# Substitutions in a minibinder against a bacterial transcriptional repressor

The binder covers a largely hydrophobic helical surface of a bacterial transcriptional repressor, bordered by lysines and an exposed loop. All structures and outcomes described here come from computation, and none is an experimental measurement.

Target sequence: MKEIETILKAKGIRPTAVRLLVYKFMAKESLAMSLNDIEAAFGQTERTTLFRSLKLFEEKGLVHKIEDGSGIAKFALETAGENGANEKLHLHFHCSKCGETQCLTDQTIPNISLPKGFKATDANLVVKGLCDKCYQ

Starting 72-residue binder: SPVFILLDGNVIYVAYGNSLAEATVDEPLESLEGFTRRKLSNTELEVTVLVRYKSGKLEIVPIIVEFDPKDQ

Predicted complex (target, then binder):
């Protein structure tokens, strides 16, 4: 818990008990999670409190929102990948069989050039297919 | 204030207001089957959880959460 407290404070987030638990749960999972997924992980919850925690985490750059083509927004922790990582360029893999979405932080993202006068503020690359569990 | 309960490995976490309590158990946890809560005083809440272990066993675990009345 002290380690998580330090991480939240470094992002300018006051470490309430609920915020510590939400982070702890998300940090143990390598998968992108919907609000429903996070709500289901807790035995008794208030959905509004969880939603506010996720929005605060997104605002402070602790998590990012993922649109994986399923129509359901998912969230994942930002990795501490300042080494060559662009917070606005994320590679994700969506499995069409199990519906899980993973952040692929170790993979090379191709360079994307834009027409003159275009300015990117965010980008997301989603690869769809079968994950290693579902391919078999 | 609502109670938030998270099972993580061998640990049960209970959040109440701004307070966090935990209990360590002897076996890995599988699922939360239910809970009750009882206010013991102006500063103590007893949260009694029914947990299932990965072994299939069930256990009732009482957890005391100390809280600040101002967080109500």
């Amino acid at each position: 818990m002290k380690e998580i407290e330090t991480i939240l404070k470094a992002k300018g987030i006051r470490p309430t008990a609920v915020r510590l638990l939400v982070y702890k749960f998300m940090a143990k999972e390598s998968l992108a999670m919907s609000l429903n997924d996070i709500e289901a992980a807790f035995g008794q919850t208030e959905r509004t409190t969880l939603f506010r925690s996720l929005k605060l985490f997104e605002e402070k750059g602790l998590v990012h929102k993922i649109e994986d083509g399923s129509g359901i927004a998912k969230f994942a922790l930002e990795t501490a990948g300042e080494n060559g990582a662009n917070e606005k360029l994320h590679l994700h893999f969506h499995c069409s069989k199990c519906g899980e979405t993973q952040c692929l932080t170790d993979q090379t993202i191709p360079n994307i050039s834009l027409p003159k006068g275009f300015k990117a503020t965010d980008a997301n690359l989603v690869v769809k297919g079968l994950c290693d569990k579902c391919y078999q | 204030s609502p109670v938030f309960i998270l099972l993580d490995g061998n640990v049960i976490y209970v959040a109440y207001g701004n307070s966090l309590a935990e209990a360590t158990v002897d076996e890995p946890l599988e699922s939360l089957e239910g809970f009750t809560r009882r206010k013991l005083s102006n500063t103590e809440l007893e949260v009694t959880v029914l947990v299932r272990y990965k072994s299939g066993k069930l256990e009732i675990v009482p957890i005391i959460v100390e809280f600040d009345p101002k967080d109500q």

In the starting model, the binder's first strand carries F4, I5, L6 and D8 across the site. Binder Y13, A15 and L20 cover the region around target M1, A17 and L21, while binder L32 and F35 meet the target loop at G43 and Q44. Each step is compared with the parent sequence, the best design up to that point.

## Step 1: P2->V + F35->M

As a result of P2->V + F35->M, predicted affinity is gained. Binder V2, in a loop, still contacts target E46, and M35, on the fourth strand, still contacts target Q44. Binder I5 now also rests against Q44 and forms a backbone hydrogen bond with it, which may secure the first strand. Neither substitution can be credited alone, and both are carried forward.

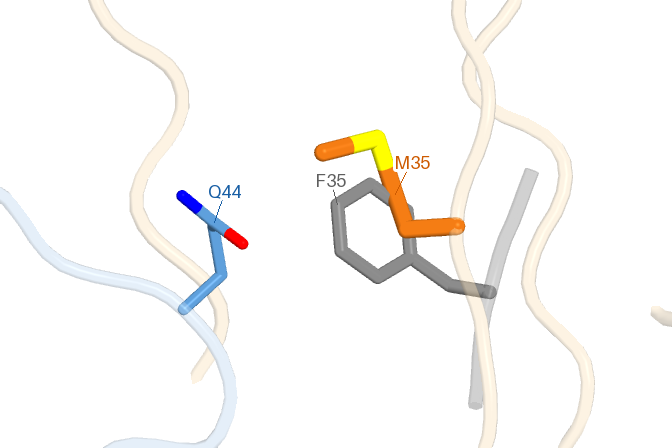
F35->M beside target Q44, with the old side chain gray, the new one orange and the target blue. Only one of the repeated predictions is pictured each time, with dashes for its possible hydrogen bonds; the discussion ignores those that don't recur across predictions.

## Step 2: L6->G + D8->L + Y13->W

Given L6->G + D8->L + Y13->W, the variant is expected to fall far short of the parent sequence in binding. It cannot be placed reliably on the target. Glycine removes the side chain that covered target L21, F25 and F42, leucine cannot form salt bridges to K24 and K28, and tryptophan adds bulk near M1, L21 and K24. Any of these could contribute.

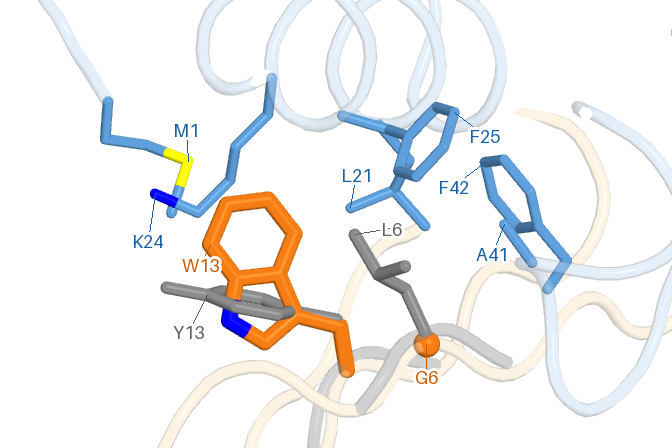
Y13->W and L6->G laid onto the parent's pose, near target M1, L21, K24, F25 and F42.

## Step 3: L32->N

L32->N likely makes the design a looser binder. On the fourth strand, asparagine only grazes target G43, where leucine sat closely, and binder I5 loses its backbone hydrogen bonds to G43 and Q44. A nonpolar side chain here may shelter that pairing from water, and L32 is retained.

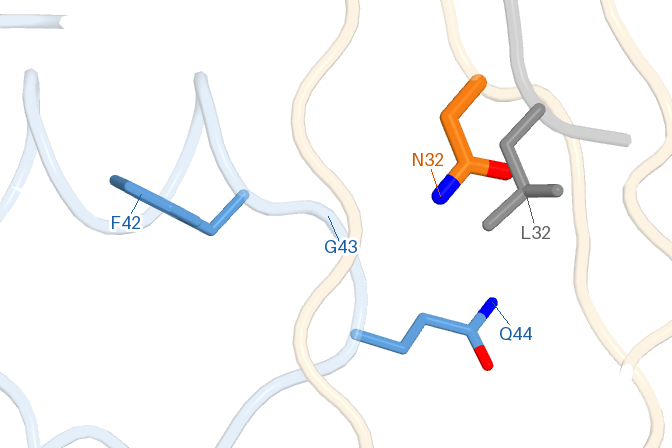
L32->N beside target F42, G43 and Q44.

## Step 4: V3->Q + I5->Y

With V3->Q + I5->Y, much predicted affinity is lost, and no dependable binding mode emerges. In the parent sequence, V3 only brushes the target loop, whereas I5 pairs with its backbone. Both substitutions replace β-branched residues, which favor strand geometry, so the pairing strand may be less well formed.

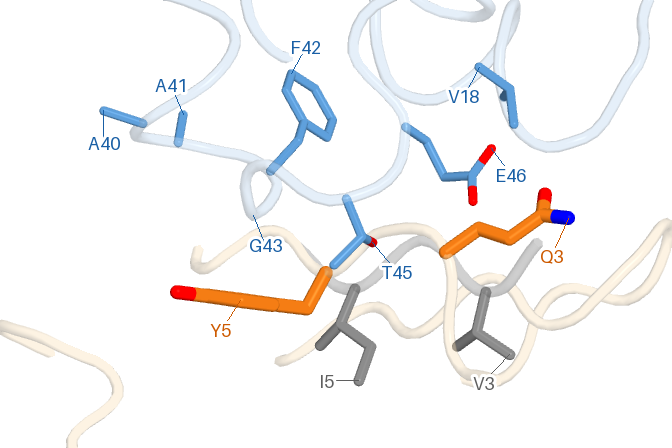
I5->Y and V3->Q near target V18, F42, G43, T45 and E46.

## Step 5: V3->Y + F4->Q + L32->H

Given V3->Y + F4->Q + L32->H, binding is expected to fall far below that of the parent sequence. The variant's position on the target is uncertain. Binder F4 had filled a pocket among target V18, F42, T45, E46 and T49, which polar glutamine probably suits poorly, although the other substitutions may share responsibility.

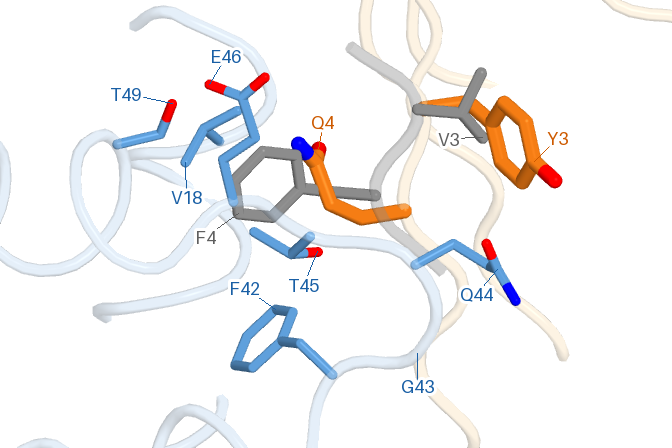
F4->Q and V3->Y near target V18, F42, Q44, T45 and T49.

## Step 6: D8->L

D8->L likely loosens binding. Leucine lies against target K24, F25 and K28, and binder L6 newly reaches target A41, but the aspartate's salt bridges to both lysines disappear. Added nonpolar contact apparently does not compensate for lost charge pairing at this rim, so D8 stays.

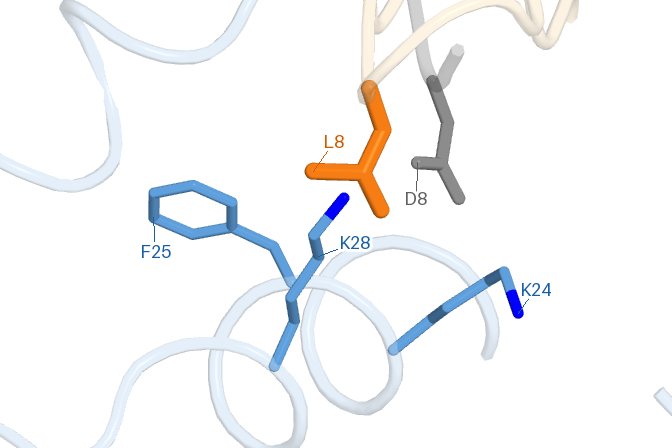
D8->L beside target K24, F25 and K28.

## Step 7: T24->V + V49->L + K70->D

As a result of T24->V + V49->L + K70->D, computed affinity rises. These binder positions lie in the third strand, the fifth strand and a terminal loop, and none touches the target consistently before or after. Contacts therefore do not explain the gain, which might reflect internal packing or overall charge. All three join the parent sequence.

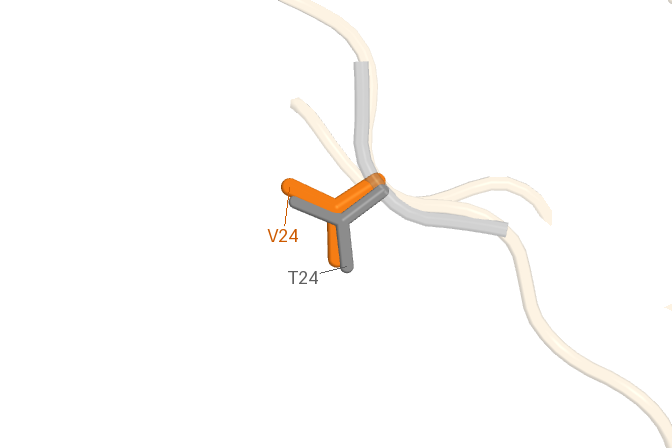
T24->V, with no target residue close enough to be drawn.

## Step 8: L45->A

Given L45->A, the variant is expected to surpass the parent sequence in binding. Neither side chain at this fifth-strand position engages the target steadily. Elsewhere, binder F4 gains contact with target V22, and binder D8 settles against target K24. The smaller residue may act indirectly by letting the fold adjust, and it is carried forward.

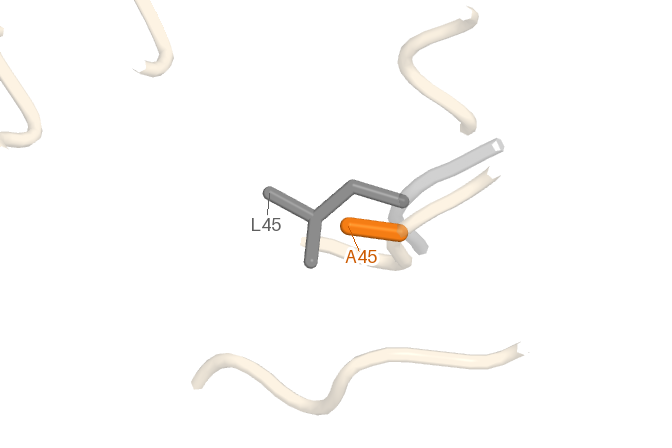
L45->A, with no target residue near enough to appear.

## Step 9: V2->N + I5->V + E59->K

V2->N + I5->V + E59->K likely yields a looser binder. Binder position 2 shifts from target T49 to E46, V5 pairs with the backbone of G43 as well as Q44, and position 59 stays outside the interface. Binder F4 loses target V22 and F42, and binder L6 loses target K24. Poorer seating of these hydrophobic side chains may outweigh the added hydrogen bond.

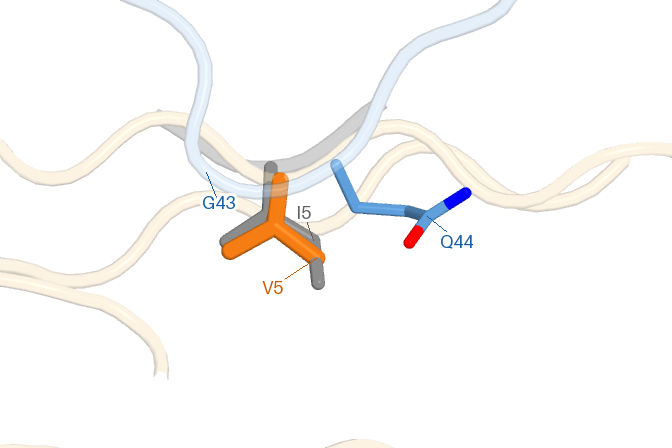
I5->V beside target G43 and Q44.

## Step 10: V3->N + L7->F

With V3->N + L7->F, predicted affinity is lost. On the first strand, position 3 still only skims the target loop, and position 7 has no lasting contact. Binder V2, F4 and A15 lose target T49, V22 and V18, respectively, while binder L20 gains target A17. This pattern suggests an indirect shift in how the sheet sits.

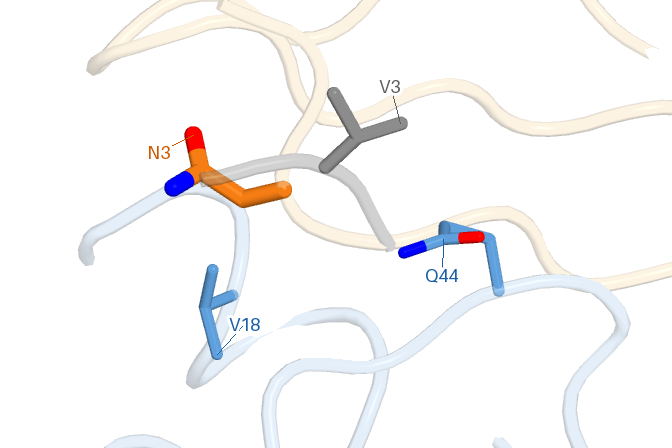
V3->N near target V18 and Q44.

## Step 11: V3->Y

Given V3->Y, the variant is expected to fall short of the parent sequence in binding. Tyrosine makes only glancing contact with target Q44 and T45, while binder V2 and F4 again lose target T49 and V22. Valine may serve mainly to shape the strand next to F4.

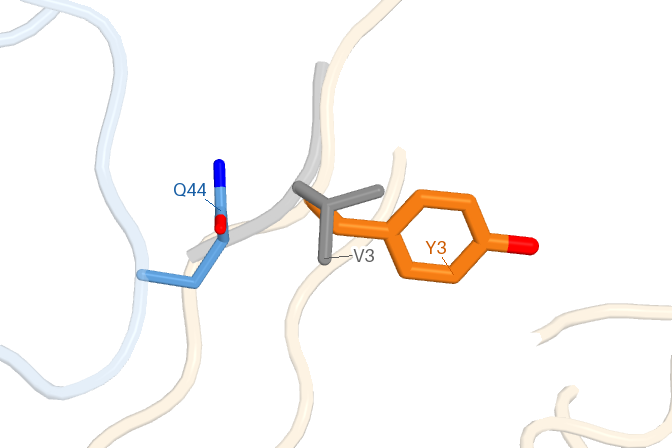
V3->Y near target Q44.

## Step 12: I5->T + N18->D + R37->Y

I5->T + N18->D + R37->Y likely weakens binding. Binder T5 adds hydrogen bonds to the backbone of target G43 and Q44, binder loop residue D18 forms a salt bridge with target R14, and position 37 remains off the interface. However, binder F4 loses target V22, and binder A15 loses target L21. The new polar contacts may not repay the cost of shedding water and loosening hydrophobic packing.

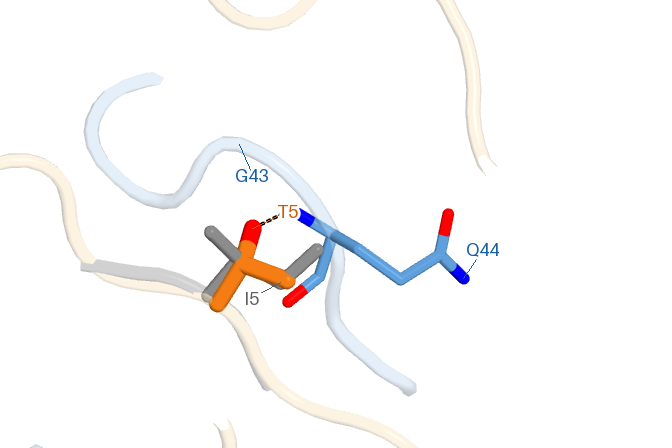
I5->T beside target G43 and Q44.

## Step 13: F4->L + I5->F

As a result of F4->L + I5->F, modelled affinity drops sharply. Binder L4 keeps target V18, F42 and T45 and gains L21, but no longer reaches V22, E46, T49 or L50. The backbone hydrogen bond at binder position 5 moves from target Q44 to G43, and binder V2, D8 and A15 also lose contacts. An underfilled pocket is plausible, but its effect cannot be separated from that of F5.

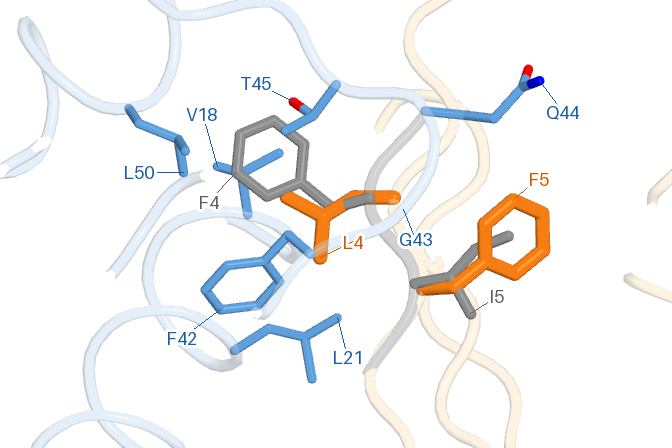
F4->L and I5->F among target V18, L21, F42, G43, Q44, T45 and L50.

## Step 14: V2->P

Given V2->P, the variant is expected to roughly equal the parent sequence in binding, and V2 is kept. Proline returns to target E46 in place of T49, while binder F4 loses target V22 and binder D8 fits less closely against target K24. These contacts thus seem dispensable, which cautions against using them alone to explain earlier outcomes.

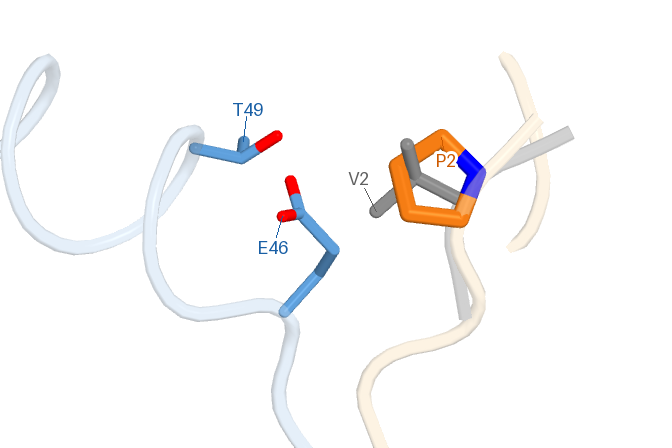
V2->P beside target E46 and T49.

## Step 15: A15->I

A15->I likely makes the design a far looser binder. On the second strand, isoleucine touches target A17, V18 and L21, just as alanine does. Yet binder F4 loses target F42 and V22, and binder V2 loses target T49. The larger, branched side chain probably props the sheet away from the helix.

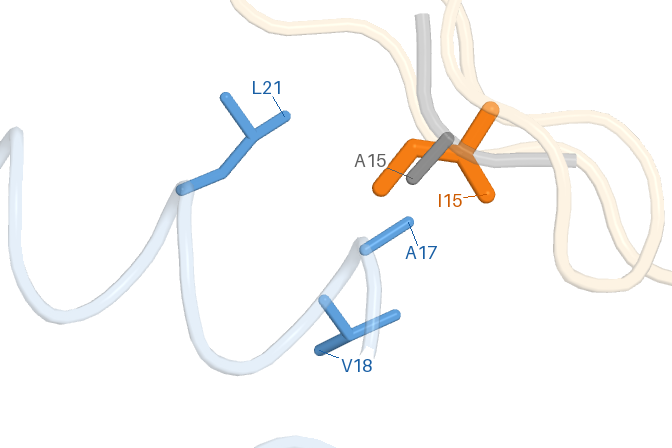
A15->I against target A17, V18 and L21.

## Step 16: L6->P + L20->F

With L6->P + L20->F, predicted affinity falls steeply, and the complex has no reliable arrangement. Proline replaces the leucine that covered target K24, F25 and F42, and its constrained backbone may distort the first strand. On the third strand, phenylalanine could crowd target M1 and L21. Their effects are not separated.

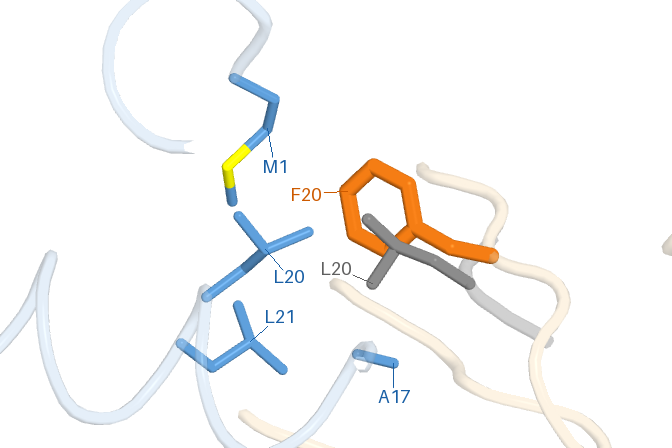
Binder L20->F near target M1, A17, L20 and L21.

## Step 17: V2->P + V3->I + V11->T

Given V2->P + V3->I + V11->T, the variant is expected to bind far less well than the parent sequence. Its placement is unresolved, which the former contacts do not explain: binder V3 was marginal to the interface and V11, on the second strand, lay outside it. Since V2->P alone is tolerated, the other substitutions or the combination are implicated.

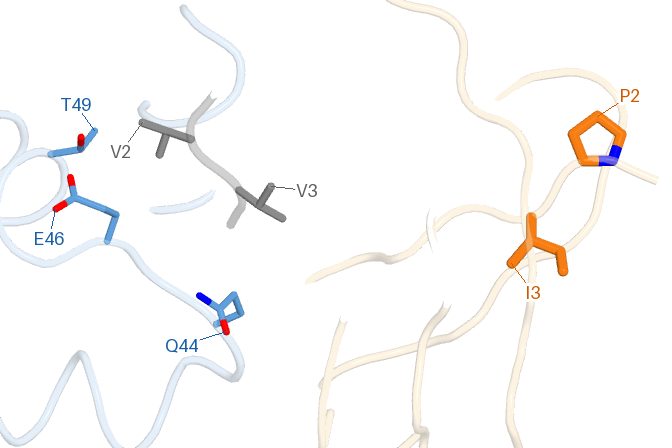
V2->P and V3->I laid onto the parent's pose, near target Q44, E46 and T49.

## Step 18: L6->E + A15->M + L20->M

L6->E + A15->M + L20->M likely loosens binding greatly, leaving no trustworthy model of the complex. Glutamate would bring charge against target F25 and F42, and binder M15 would add bulk where isoleucine is already unfavorable. Binder M20, facing target M1 and L21, is a milder change, but individual contributions are unknown.

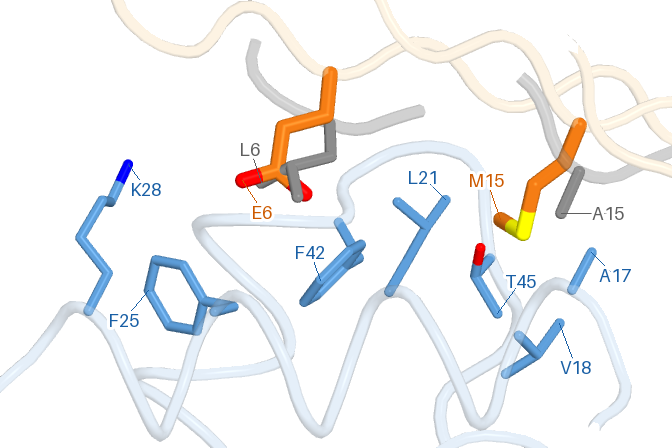
L6->E and A15->M near target A17, V18, L21, F25 and F42.

## Step 19: F4->R

As a result of F4->R, much of the predicted affinity is lost, and the binder finds no well-defined position. Phenylalanine had been enclosed by target residues including V18, V22, F42 and L50. Burying a charged arginine among them is probably costly, and this single substitution supports an anchoring role for F4.

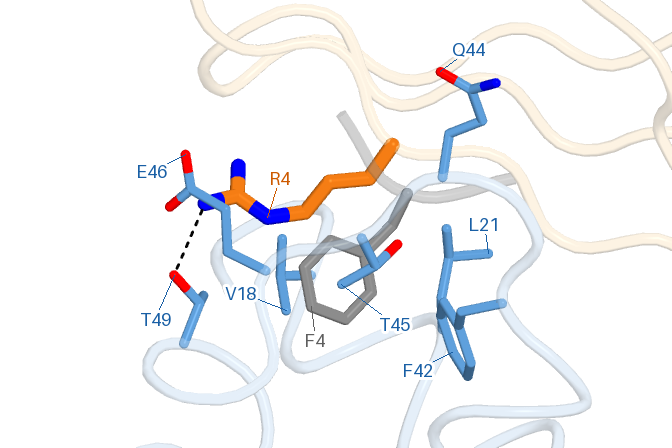
F4->R among target V18, L21, F42, T45, E46 and T49.

## P2->V + T24->V + F35->M + L45->A + V49->L + K70->D

The best design is the parent sequence established in step 8, which also carries the substitutions of steps 1 and 7. It is predicted to bind far better than the starting design, and its interface is modelled with confidence.

Final sequence: SVVFILLDGNVIYVAYGNSLAEAVVDEPLESLEGMTRRKLSNTEAEVTLLVRYKSGKLEIVPIIVEFDPDDQ

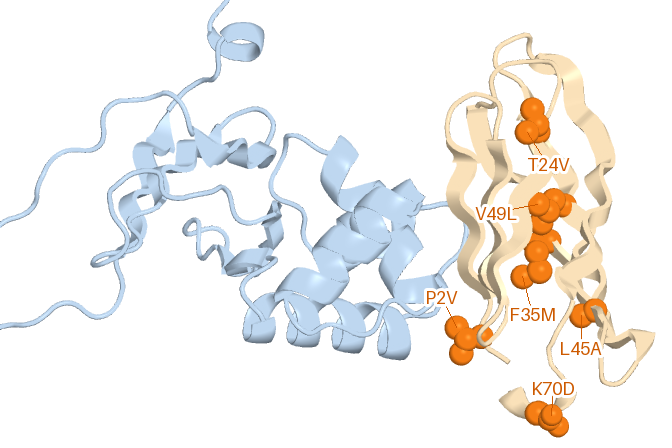
The final complex, with the target pale blue, the binder pale orange and side chains that differ from the start as orange spheres.

The predictions favor a binder sheet that lies close against the target's hydrophobic helical surface. Binder position 4 is best served by phenylalanine, which reaches target V18, F42 and L50, and position 15 by a side chain as small as alanine, facing target A17, V18 and L21. An acidic residue at binder position 8 complements target K24 and K28. Leucine at binder position 32 appears to support the backbone pairing of I5 with the target loop, where binder M35 also meets Q44.

Binder L6, Y13 and L20 complete the hydrophobic cover, although they, like I5, are changed only in combinations. Valine is preferred at binder position 3, while position 2 accepts valine or proline. The predictions disfavor charge in the hydrophobic patch, bulk at position 15 and, with less certainty, strand-breaking residues at position 6. Extra polar contacts do not guarantee improvement, and substitutions away from the interface can improve predicted binding while leaving the central contact residues in place.